The target is a bacterial HMA domain-containing protein.

Target sequence: MTGTIQYAVPGMHCGHCERAVKEELAAVAGVSAVDVDLETKLVTVSGDALDDRPLRAAIEAAGYDAA

Starting antibody Fv, with the heavy chain (HC) and light chain (LC) each numbered sequentially: VH: EVQLQQSGPELVKPGASVKISCKASGYTFTKHAMNWVKQSHGKNLEWIGLILPKLDYTRYNQKFKGKATLTVDKSSRTAYMELLSLTSEDSAVYYCARGRRTLSGGGVWGAGTTVTVSS VL: DIQMTQTTSSLSASLGDRVTISCRASQDIDEILHWYQQKPDGTVNLLIFYADELESGVPSRFSGSGSGTDYSLTISNLEQEDIATYFCQQGNSQPPTFGGGTKLEIK

Predicted starting complex, target first:
Amino acid sequence: MTGTIQYAVPGMHCGHCERAVKEELAAVAGVSAVDVDLETKLVTVSGDALDDRPLRAAIEAAGYDAA
Amino acid sequence: EVQLQQSGPELVKPGASVKISCKASGYTFTKHAMNWVKQSHGKNLEWIGLILPKLDYTRYNQKFKGKATLTVDKSSRTAYMELLSLTSEDSAVYYCARGRRTLSGGGVWGAGTTVTVSS
Amino acid sequence: DIQMTQTTSSLSASLGDRVTISCRASQDIDEILHWYQQKPDGTVNLLIFYADELESGVPSRFSGSGSGTDYSLTISNLEQEDIATYFCQQGNSQPPTFGGGTKLEIK
Repeated sequence: MTGTIQYAVPGMHCGHCERAVKEELAAVAGVSAVDVDLETKLVTVSGDALDDRPLRAAIEAAGYDAA
Repeated sequence: EVQLQQSGPELVKPGASVKISCKASGYTFTKHAMNWVKQSHGKNLEWIGLILPKLDYTRYNQKFKGKATLTVDKSSRTAYMELLSLTSEDSAVYYCARGRRTLSGGGVWGAGTTVTVSS
Repeated sequence: DIQMTQTTSSLSASLGDRVTISCRASQDIDEILHWYQQKPDGTVNLLIFYADELESGVPSRFSGSGSGTDYSLTISNLEQEDIATYFCQQGNSQPPTFGGGTKLEIK
């Protein structure tokens, strides 16, 4: 039911980038938490019934590619 | 150069529905969500929902589920919002807004469409 | 839902003044806070995003600050064209929510 998905976002370099990614991912249904690690460039999404397609679209909408 | 052109004012009867449009230009329509915002009494702003054309993905404010339906026509780069079962509470100005890059937020706004439910 | 409060609904100031408009969130919004200007004709413009970033084309007399639950918009050297209503909006939690607006008038 509750799950976690991780994305590598190698182009993400600053705190404002982090906020953009967090805001975009929070708009996706089922997302309850987003953790961004600027050192590893990993974005961890926690939630219920998470769907990879809109999550990747949210990262793209923030200006990045998910690896 | 991003522009959002909204359809003109609507005067409608209680119980009817209305469909308003937002024609986009100056950007890749499919890559950005279109947001819709209601403004009541010239002041109170409420987010209605969004649609991402690439996926036909929609997200609604729970308050507007059953009231608003968001769609797009990719070929004409136009977003639509249909409001159902209109009452006087639905009389407002409705904005479409595109986020800066985003599913949410409003970097560019249309001029607004006034909907008046006949008194 | 996160409630956004702008306690000052209306503000009068003189040309050339510095004004500060406040916005408080009911919980921490991690600086995911945006400011909009709505002109009297209904035109809405984004001024500030992520609390302190100035949108392209917006005059430098506009600035934003804050963290946690408390945020502000500052307009220095007030000009006639700044007559508008100013709204804050949080994007930290769904649904995005707006403050009630602060109407700025020039006396």

Every structure here, and every gain, loss or lack of change, is a computational estimate rather than a measurement.

The first step is HC L103I + LC Q94N. HC L103 packs against target E24, A27 and A58 and hydrogen-bonds to E24 through its backbone, while LC Q94 rests on target A27. The modelled interaction is essentially unchanged, and the parent sequence stays. HC I103 has no steady contact and LC N94 only grazes target A26 and A27, so the original contacts seem dispensable.

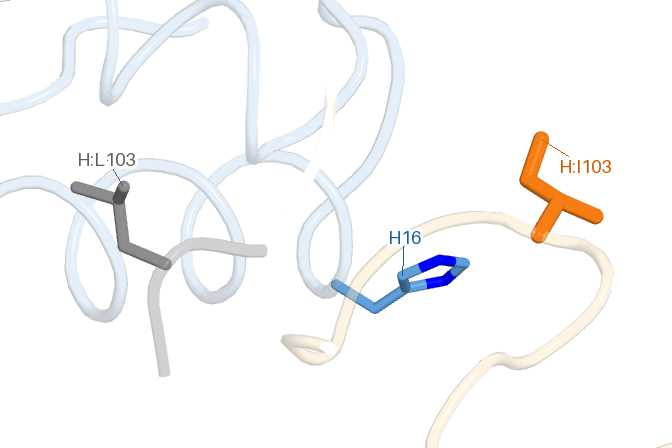
HC L103I near target H16, with the old binder laid onto the new pose (old side chain gray, new orange, target residues blue). Each close-up shows one of several predicted models, with close polar atoms joined by dashes; the description keeps to bonds found in a majority of the models.

Next comes HC L55W, in CDR-H2, where the leucine lies against target R53 and P54. The variant underperforms in silico and is dropped. Tryptophan reaches target R53 and A57 but leaves P54, and nearby HC Y57 and R59 lose their packing on target V28 and A29. HC R101 picks up target A20, but the large ring probably disturbs the fit of its own loop.

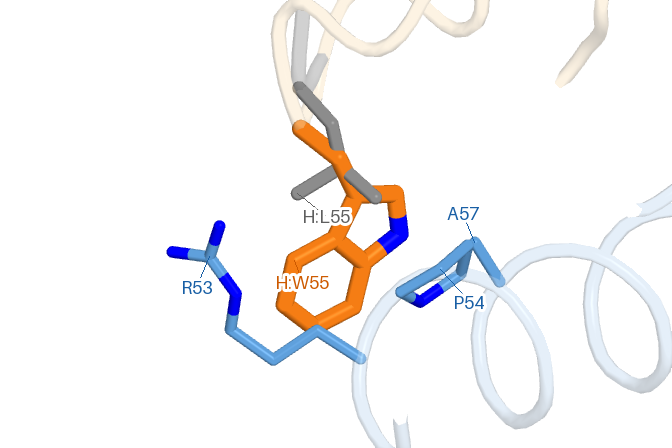
HC L55W with target R53, P54 and A57.

HC L52Y + L103I replaces a CDR-H2 leucine that only brushes target A57, along with the CDR-H3 leucine on target E24, A27 and A58. The modelled interaction gets stronger, and both mutations enter the parent sequence. HC Y52 hydrogen-bonds to target E24 and packs on A58, HC I103 just grazes E24, and HC R101 gains target G63. Tyrosine plausibly suits this spot by offering a ring to the alanine and a hydroxyl to the glutamate, though neither mutation is tested alone here.

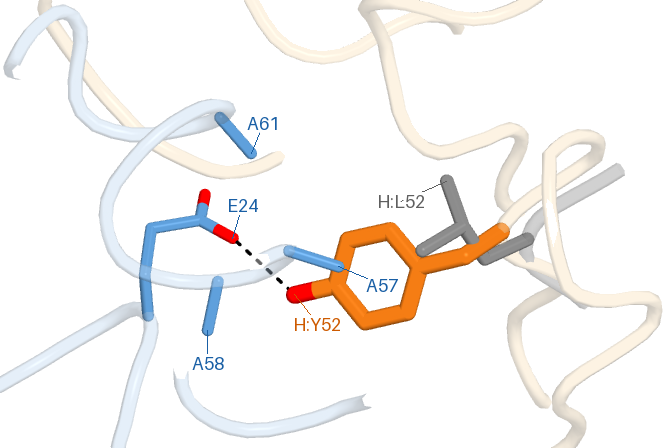
HC L52Y with target E24, A57, A58 and A61.

In HC R59K + LC E31D, both charges are conserved. HC R59 hydrogen-bonds to the backbone of target A27 and V28 and packs on A27 and A29, while LC E31 forms a salt bridge with target R19. This pair underperforms the parent sequence in silico and is set aside. LC D31 keeps the salt bridge and LC Y50 gains target H16, but HC K59 retains only the packing on A27. The lost backbone hydrogen bonds are the likelier cost.

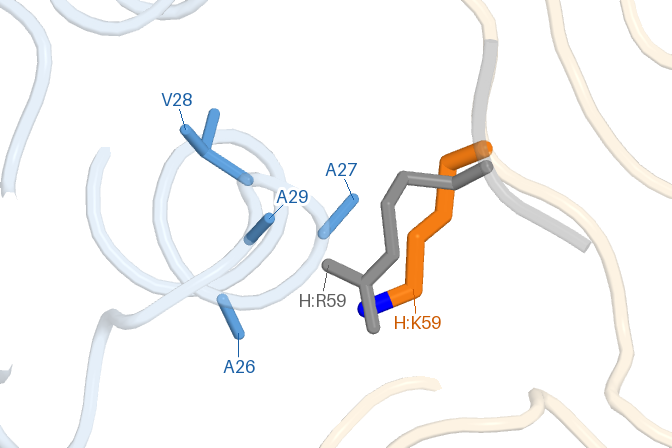
HC R59K with target A26, A27, V28 and A29.

HC L50I + R59K changes the same arginine together with a leucine at the fringe of target A27. The modelled interaction weakens, so neither is kept. HC I50 stays marginal, LC Q94 gains target A26, and HC K59 packs on target A27 and A29 without hydrogen bonds. Both lysine variants lose those bonds, suggesting that arginine's broad guanidinium group bridges the backbone carbonyls better than a single amine.

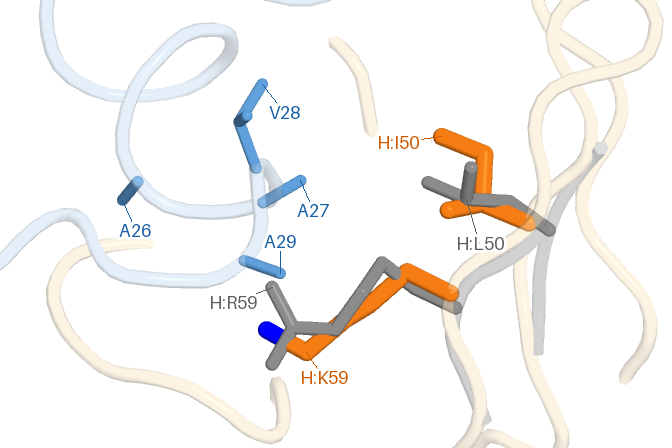
HC L50I + R59K with target A26, A27, V28 and A29.

The next step, HC R101H + S104Y, falls in CDR-H3. HC R101 packs on target G63 and shares a backbone hydrogen bond with it, and HC S104 hydrogen-bonds to target E23. The variant performs on a par with the parent sequence in silico and is not adopted. HC Y104 has no steady partner, but HC H101 bonds to the backbone of target E60 and packs on A61 and G63, while HC K31 gains E60. Gains and losses may simply cancel.

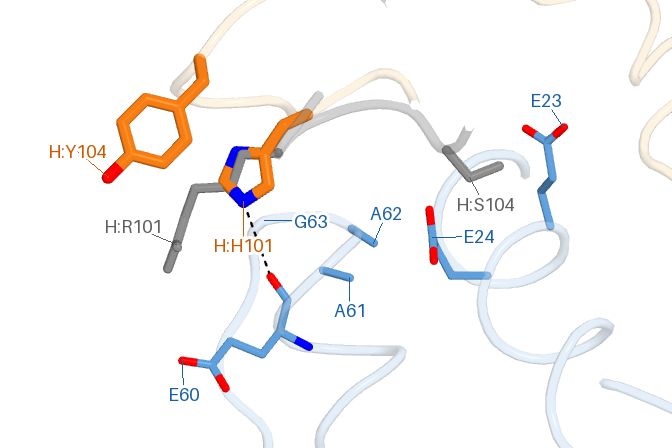
HC R101H + S104Y with target E23, E24, E60, A61, A62 and G63.

HC Y52T + G105S alters the tyrosine on target E24 and A58 and a glycine with no steady contact. The modelled interaction gets much weaker, and the pair is discarded. No reliable pose emerges, so new contacts cannot be read. Threonine may be too short to replace tyrosine, or the loop may need glycine's flexibility.

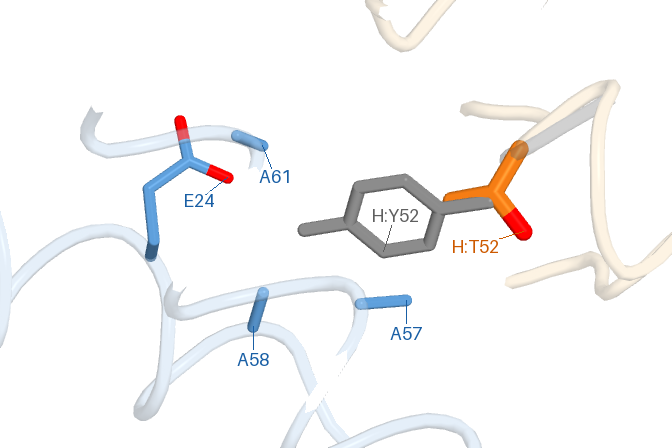
HC Y52T laid onto the earlier design's pose, with target E24, A57, A58 and A61.

LC N92F puts a ring in CDR-L3, where asparagine skims target A26. The modelled interaction holds level, and the parent sequence stands. Although HC Y52 adds a bond to the backbone of target E24, the phenylalanine itself only skims A26. The position is probably too peripheral for extra hydrophobic surface to help.

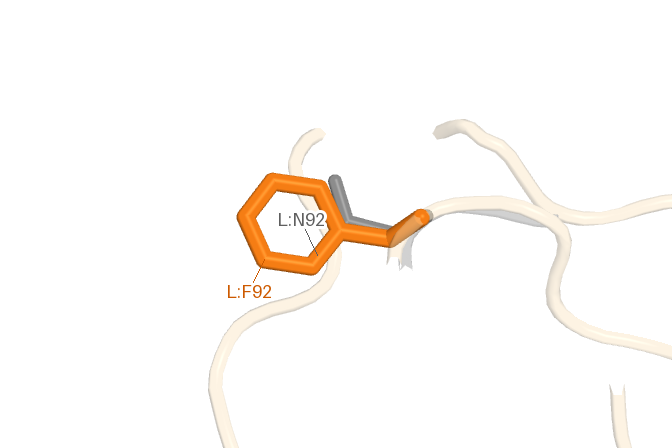
LC N92F, with no target residue close enough to be drawn.

HC R101H + LC Q94R changes the residues lying on target G63 and A27, respectively. It underperforms in silico and is left behind. LC R94 still packs on A27, but HC H101 now sits on target A20, with no hydrogen bond replacing the one to G63. That loss may matter, although histidine was tolerated in another pairing and the new arginine could also be responsible.

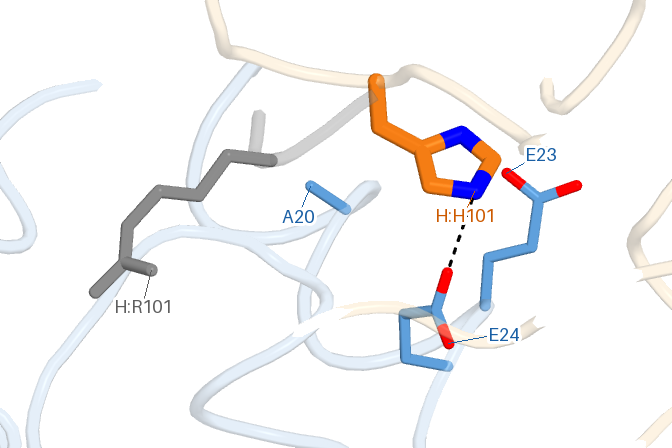
HC R101H with target A20, E23 and E24, the old binder laid onto the new pose.

HC Y52S, on its own, swaps the tyrosine on target E24 and A58 for a small residue that also carries a hydroxyl. The variant underperforms by a wide margin in silico and is rejected. Serine makes no steady contact, and the pose shifts. HC K54 loses its salt bridge to target E60, HC Y57 loses its bond to the backbone of target A29, and HC L55 trades target R53 for A57. The tyrosine's reach and bulk appear to hold CDR-H2 in place.

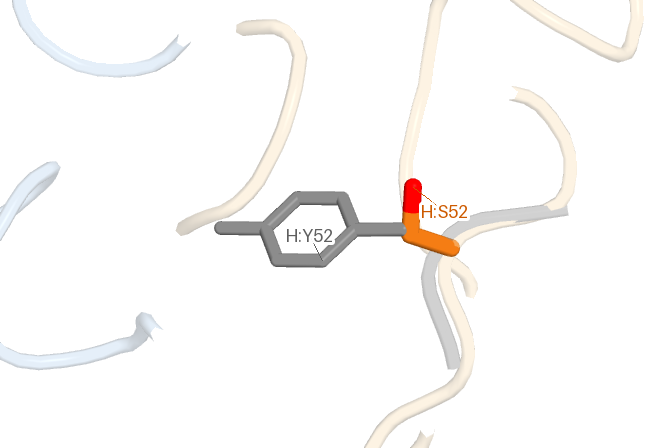
HC Y52S, with the old binder laid onto the new pose and no target residue close enough to be drawn.

In HC R101I + LC G91Y, the outgoing arginine contacts target G63 and the glycine lies just within reach of target E23. The modelled interaction weakens sharply, and the parent sequence is retained. There is no dependable pose to inspect. A tyrosine might crowd the space glycine left open, or the branched isoleucine might distort CDR-H3.

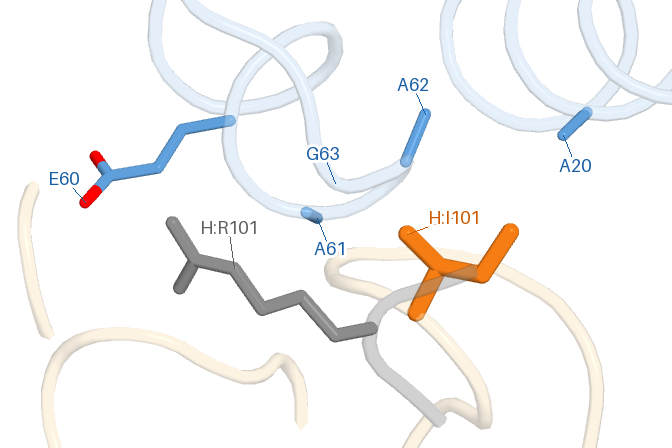
HC R101I laid onto the earlier design's pose, with target A20, E60, A61, A62 and G63.

HC Y52F + S104Y changes two residues that hydrogen-bond to glutamates, target E24 and E23 respectively. The pair underperforms in silico and goes no further. Neither new ring makes a steady contact, and HC R101 loses target G63 while HC R59 gains target V28. Since HC S104Y was tolerated in an earlier pair, the missing hydroxyl at HC 52 is the stronger suspect. That position seems to need both ring and hydroxyl.

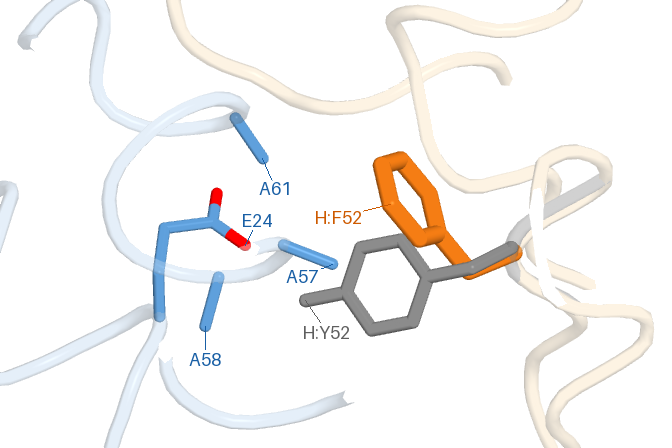
HC Y52F with target E24, A57, A58 and A61.

With HC K31Y + L55R, the step replaces a CDR-H1 lysine grazing target E60 and A61 and the leucine on target R53 and P54. The modelled interaction becomes far weaker, and both are dropped. The pose is too uncertain to assign contacts. An arginine beside target R53 could be repelled, though the tyrosine may contribute too.

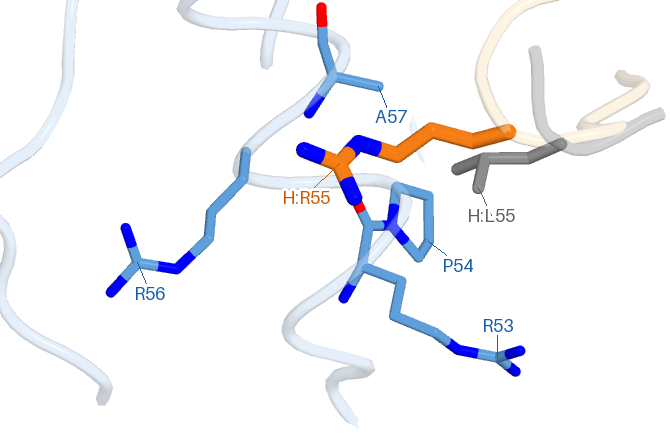
HC L55R laid onto the earlier design's pose, with target R53, P54, R56 and A57.

HC L55I exchanges that same leucine, on target R53 and P54, for its isomer. It outperforms the parent sequence in silico and is carried forward. Isoleucine keeps both contacts and adds target A57, while HC Y52 gains a bond to the backbone of target E24. Set beside tryptophan and arginine, this suggests a patch suited to a compact aliphatic side chain, with isoleucine's branching fitting best.

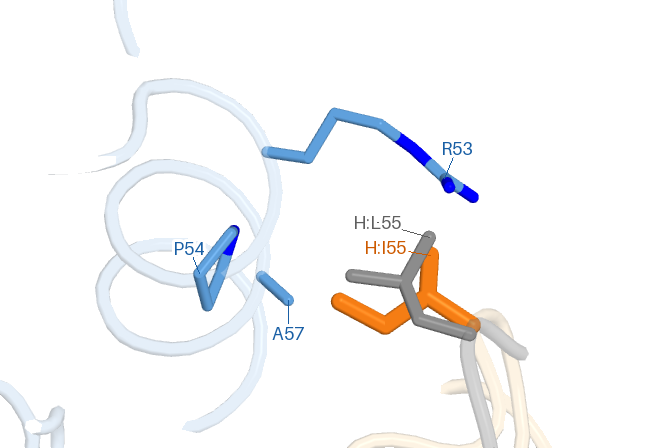
HC L55I with target R53, P54 and A57.

HC L50D + R100M changes two marginal residues, the leucine near target A27 and the arginine near target E24 and A61. The variant underperforms badly in silico and is not kept. HC D50 has no steady contact, and HC M100 only grazes A61. HC R59 forms a salt bridge with target E24, but HC Y52 loses its bond to that residue's backbone and HC Y57 lets go of target V28 and A29. Adding an acid and removing a base near a target glutamate may unsettle these neighbors.

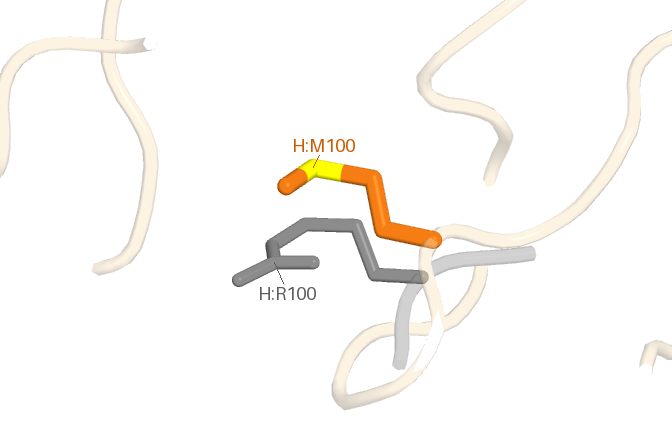
HC R100M, with no target residue close enough to be drawn.

LC G91S + P96R acts on CDR-L3, where the glycine hardly meets target E23 and the proline has no steady contact. The modelled interaction strengthens, and the pair joins the parent sequence. LC S91 hydrogen-bonds to E23, and LC R96 forms a salt bridge with target E24. HC R101 also gains packing on target A61, and LC Y50 on E23. A small donor and a long cation plausibly complement the adjacent glutamates, though their separate shares are unknown.

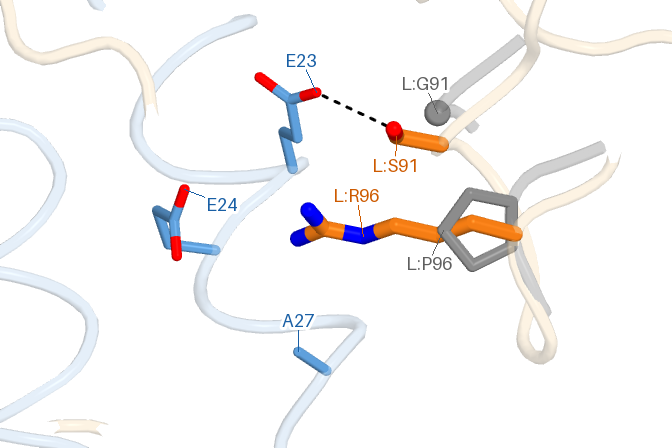
LC G91S + P96R with target E23, E24 and A27.

HC T102K replaces a threonine that by now hydrogen-bonds to target Y64 and the backbone of A62. The modelled interaction is about as strong as before, so threonine stays. Lysine keeps the backbone-to-backbone bond with A62 and packs on target G63 and Y64, while LC D52 gains a bond to target H16. These contacts may offset the lost side-chain hydrogen bonds.

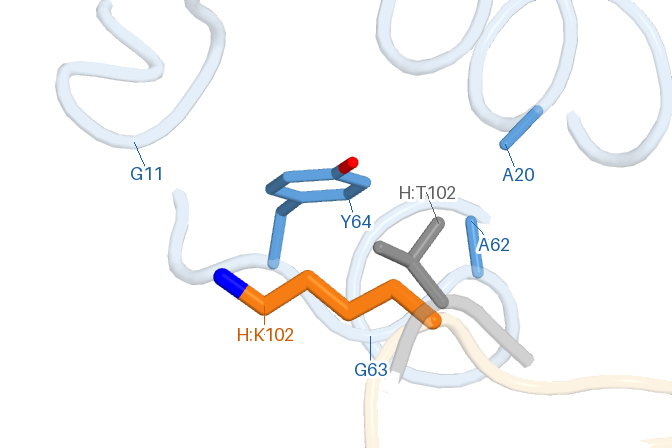
HC T102K with target G11, A20, A62, G63 and Y64.

The best design carries HC L52Y + L55I + L103I and LC G91S + P96R. It far outperforms the starting antibody in silico, and its interface is predicted with confidence.

Final sequence: VH: EVQLQQSGPELVKPGASVKISCKASGYTFTKHAMNWVKQSHGKNLEWIGLIYPKIDYTRYNQKFKGKATLTVDKSSRTAYMELLSLTSEDSAVYYCARGRRTISGGGVWGAGTTVTVSS VL: DIQMTQTTSSLSASLGDRVTISCRASQDIDEILHWYQQKPDGTVNLLIFYADELESGVPSRFSGSGSGTDYSLTISNLEQEDIATYFCQQSNSQPRTFGGGTKLEIK

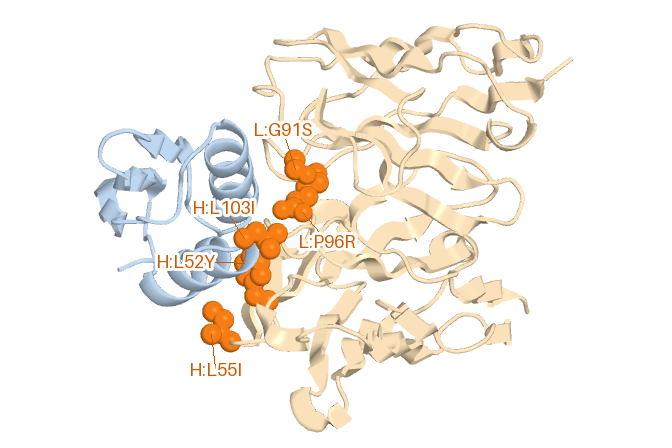
The whole final complex, with the target pale blue, the binder pale orange and side chains that differ from the start as orange spheres.

The predictions favor a binder that surrounds target E23 and E24 with hydrogen-bond donors and positive charge. LC H34, Y50 and S91 serve E23, while LC R96 and HC Y52 serve E24, the tyrosine also covering target A57, A58 and A61. They favor a compact aliphatic residue at HC 55 against target R53, P54 and A57, and HC Y57 and R59 along the backbone of target A27 to A29. Around this core, HC K54 pairs with target E60, LC D30 and E31 pair with target K22 and R19, and HC R101 and T102 follow the target from E60 to Y64.

The predictions argue against shrinking HC Y52 or placing tryptophan at HC 55. Less certainly, because these mutations came in pairs, they disfavor phenylalanine at HC 52, arginine at HC 55, lysine at HC 59, a bulky ring at LC 91 and a more negative surface near target E24.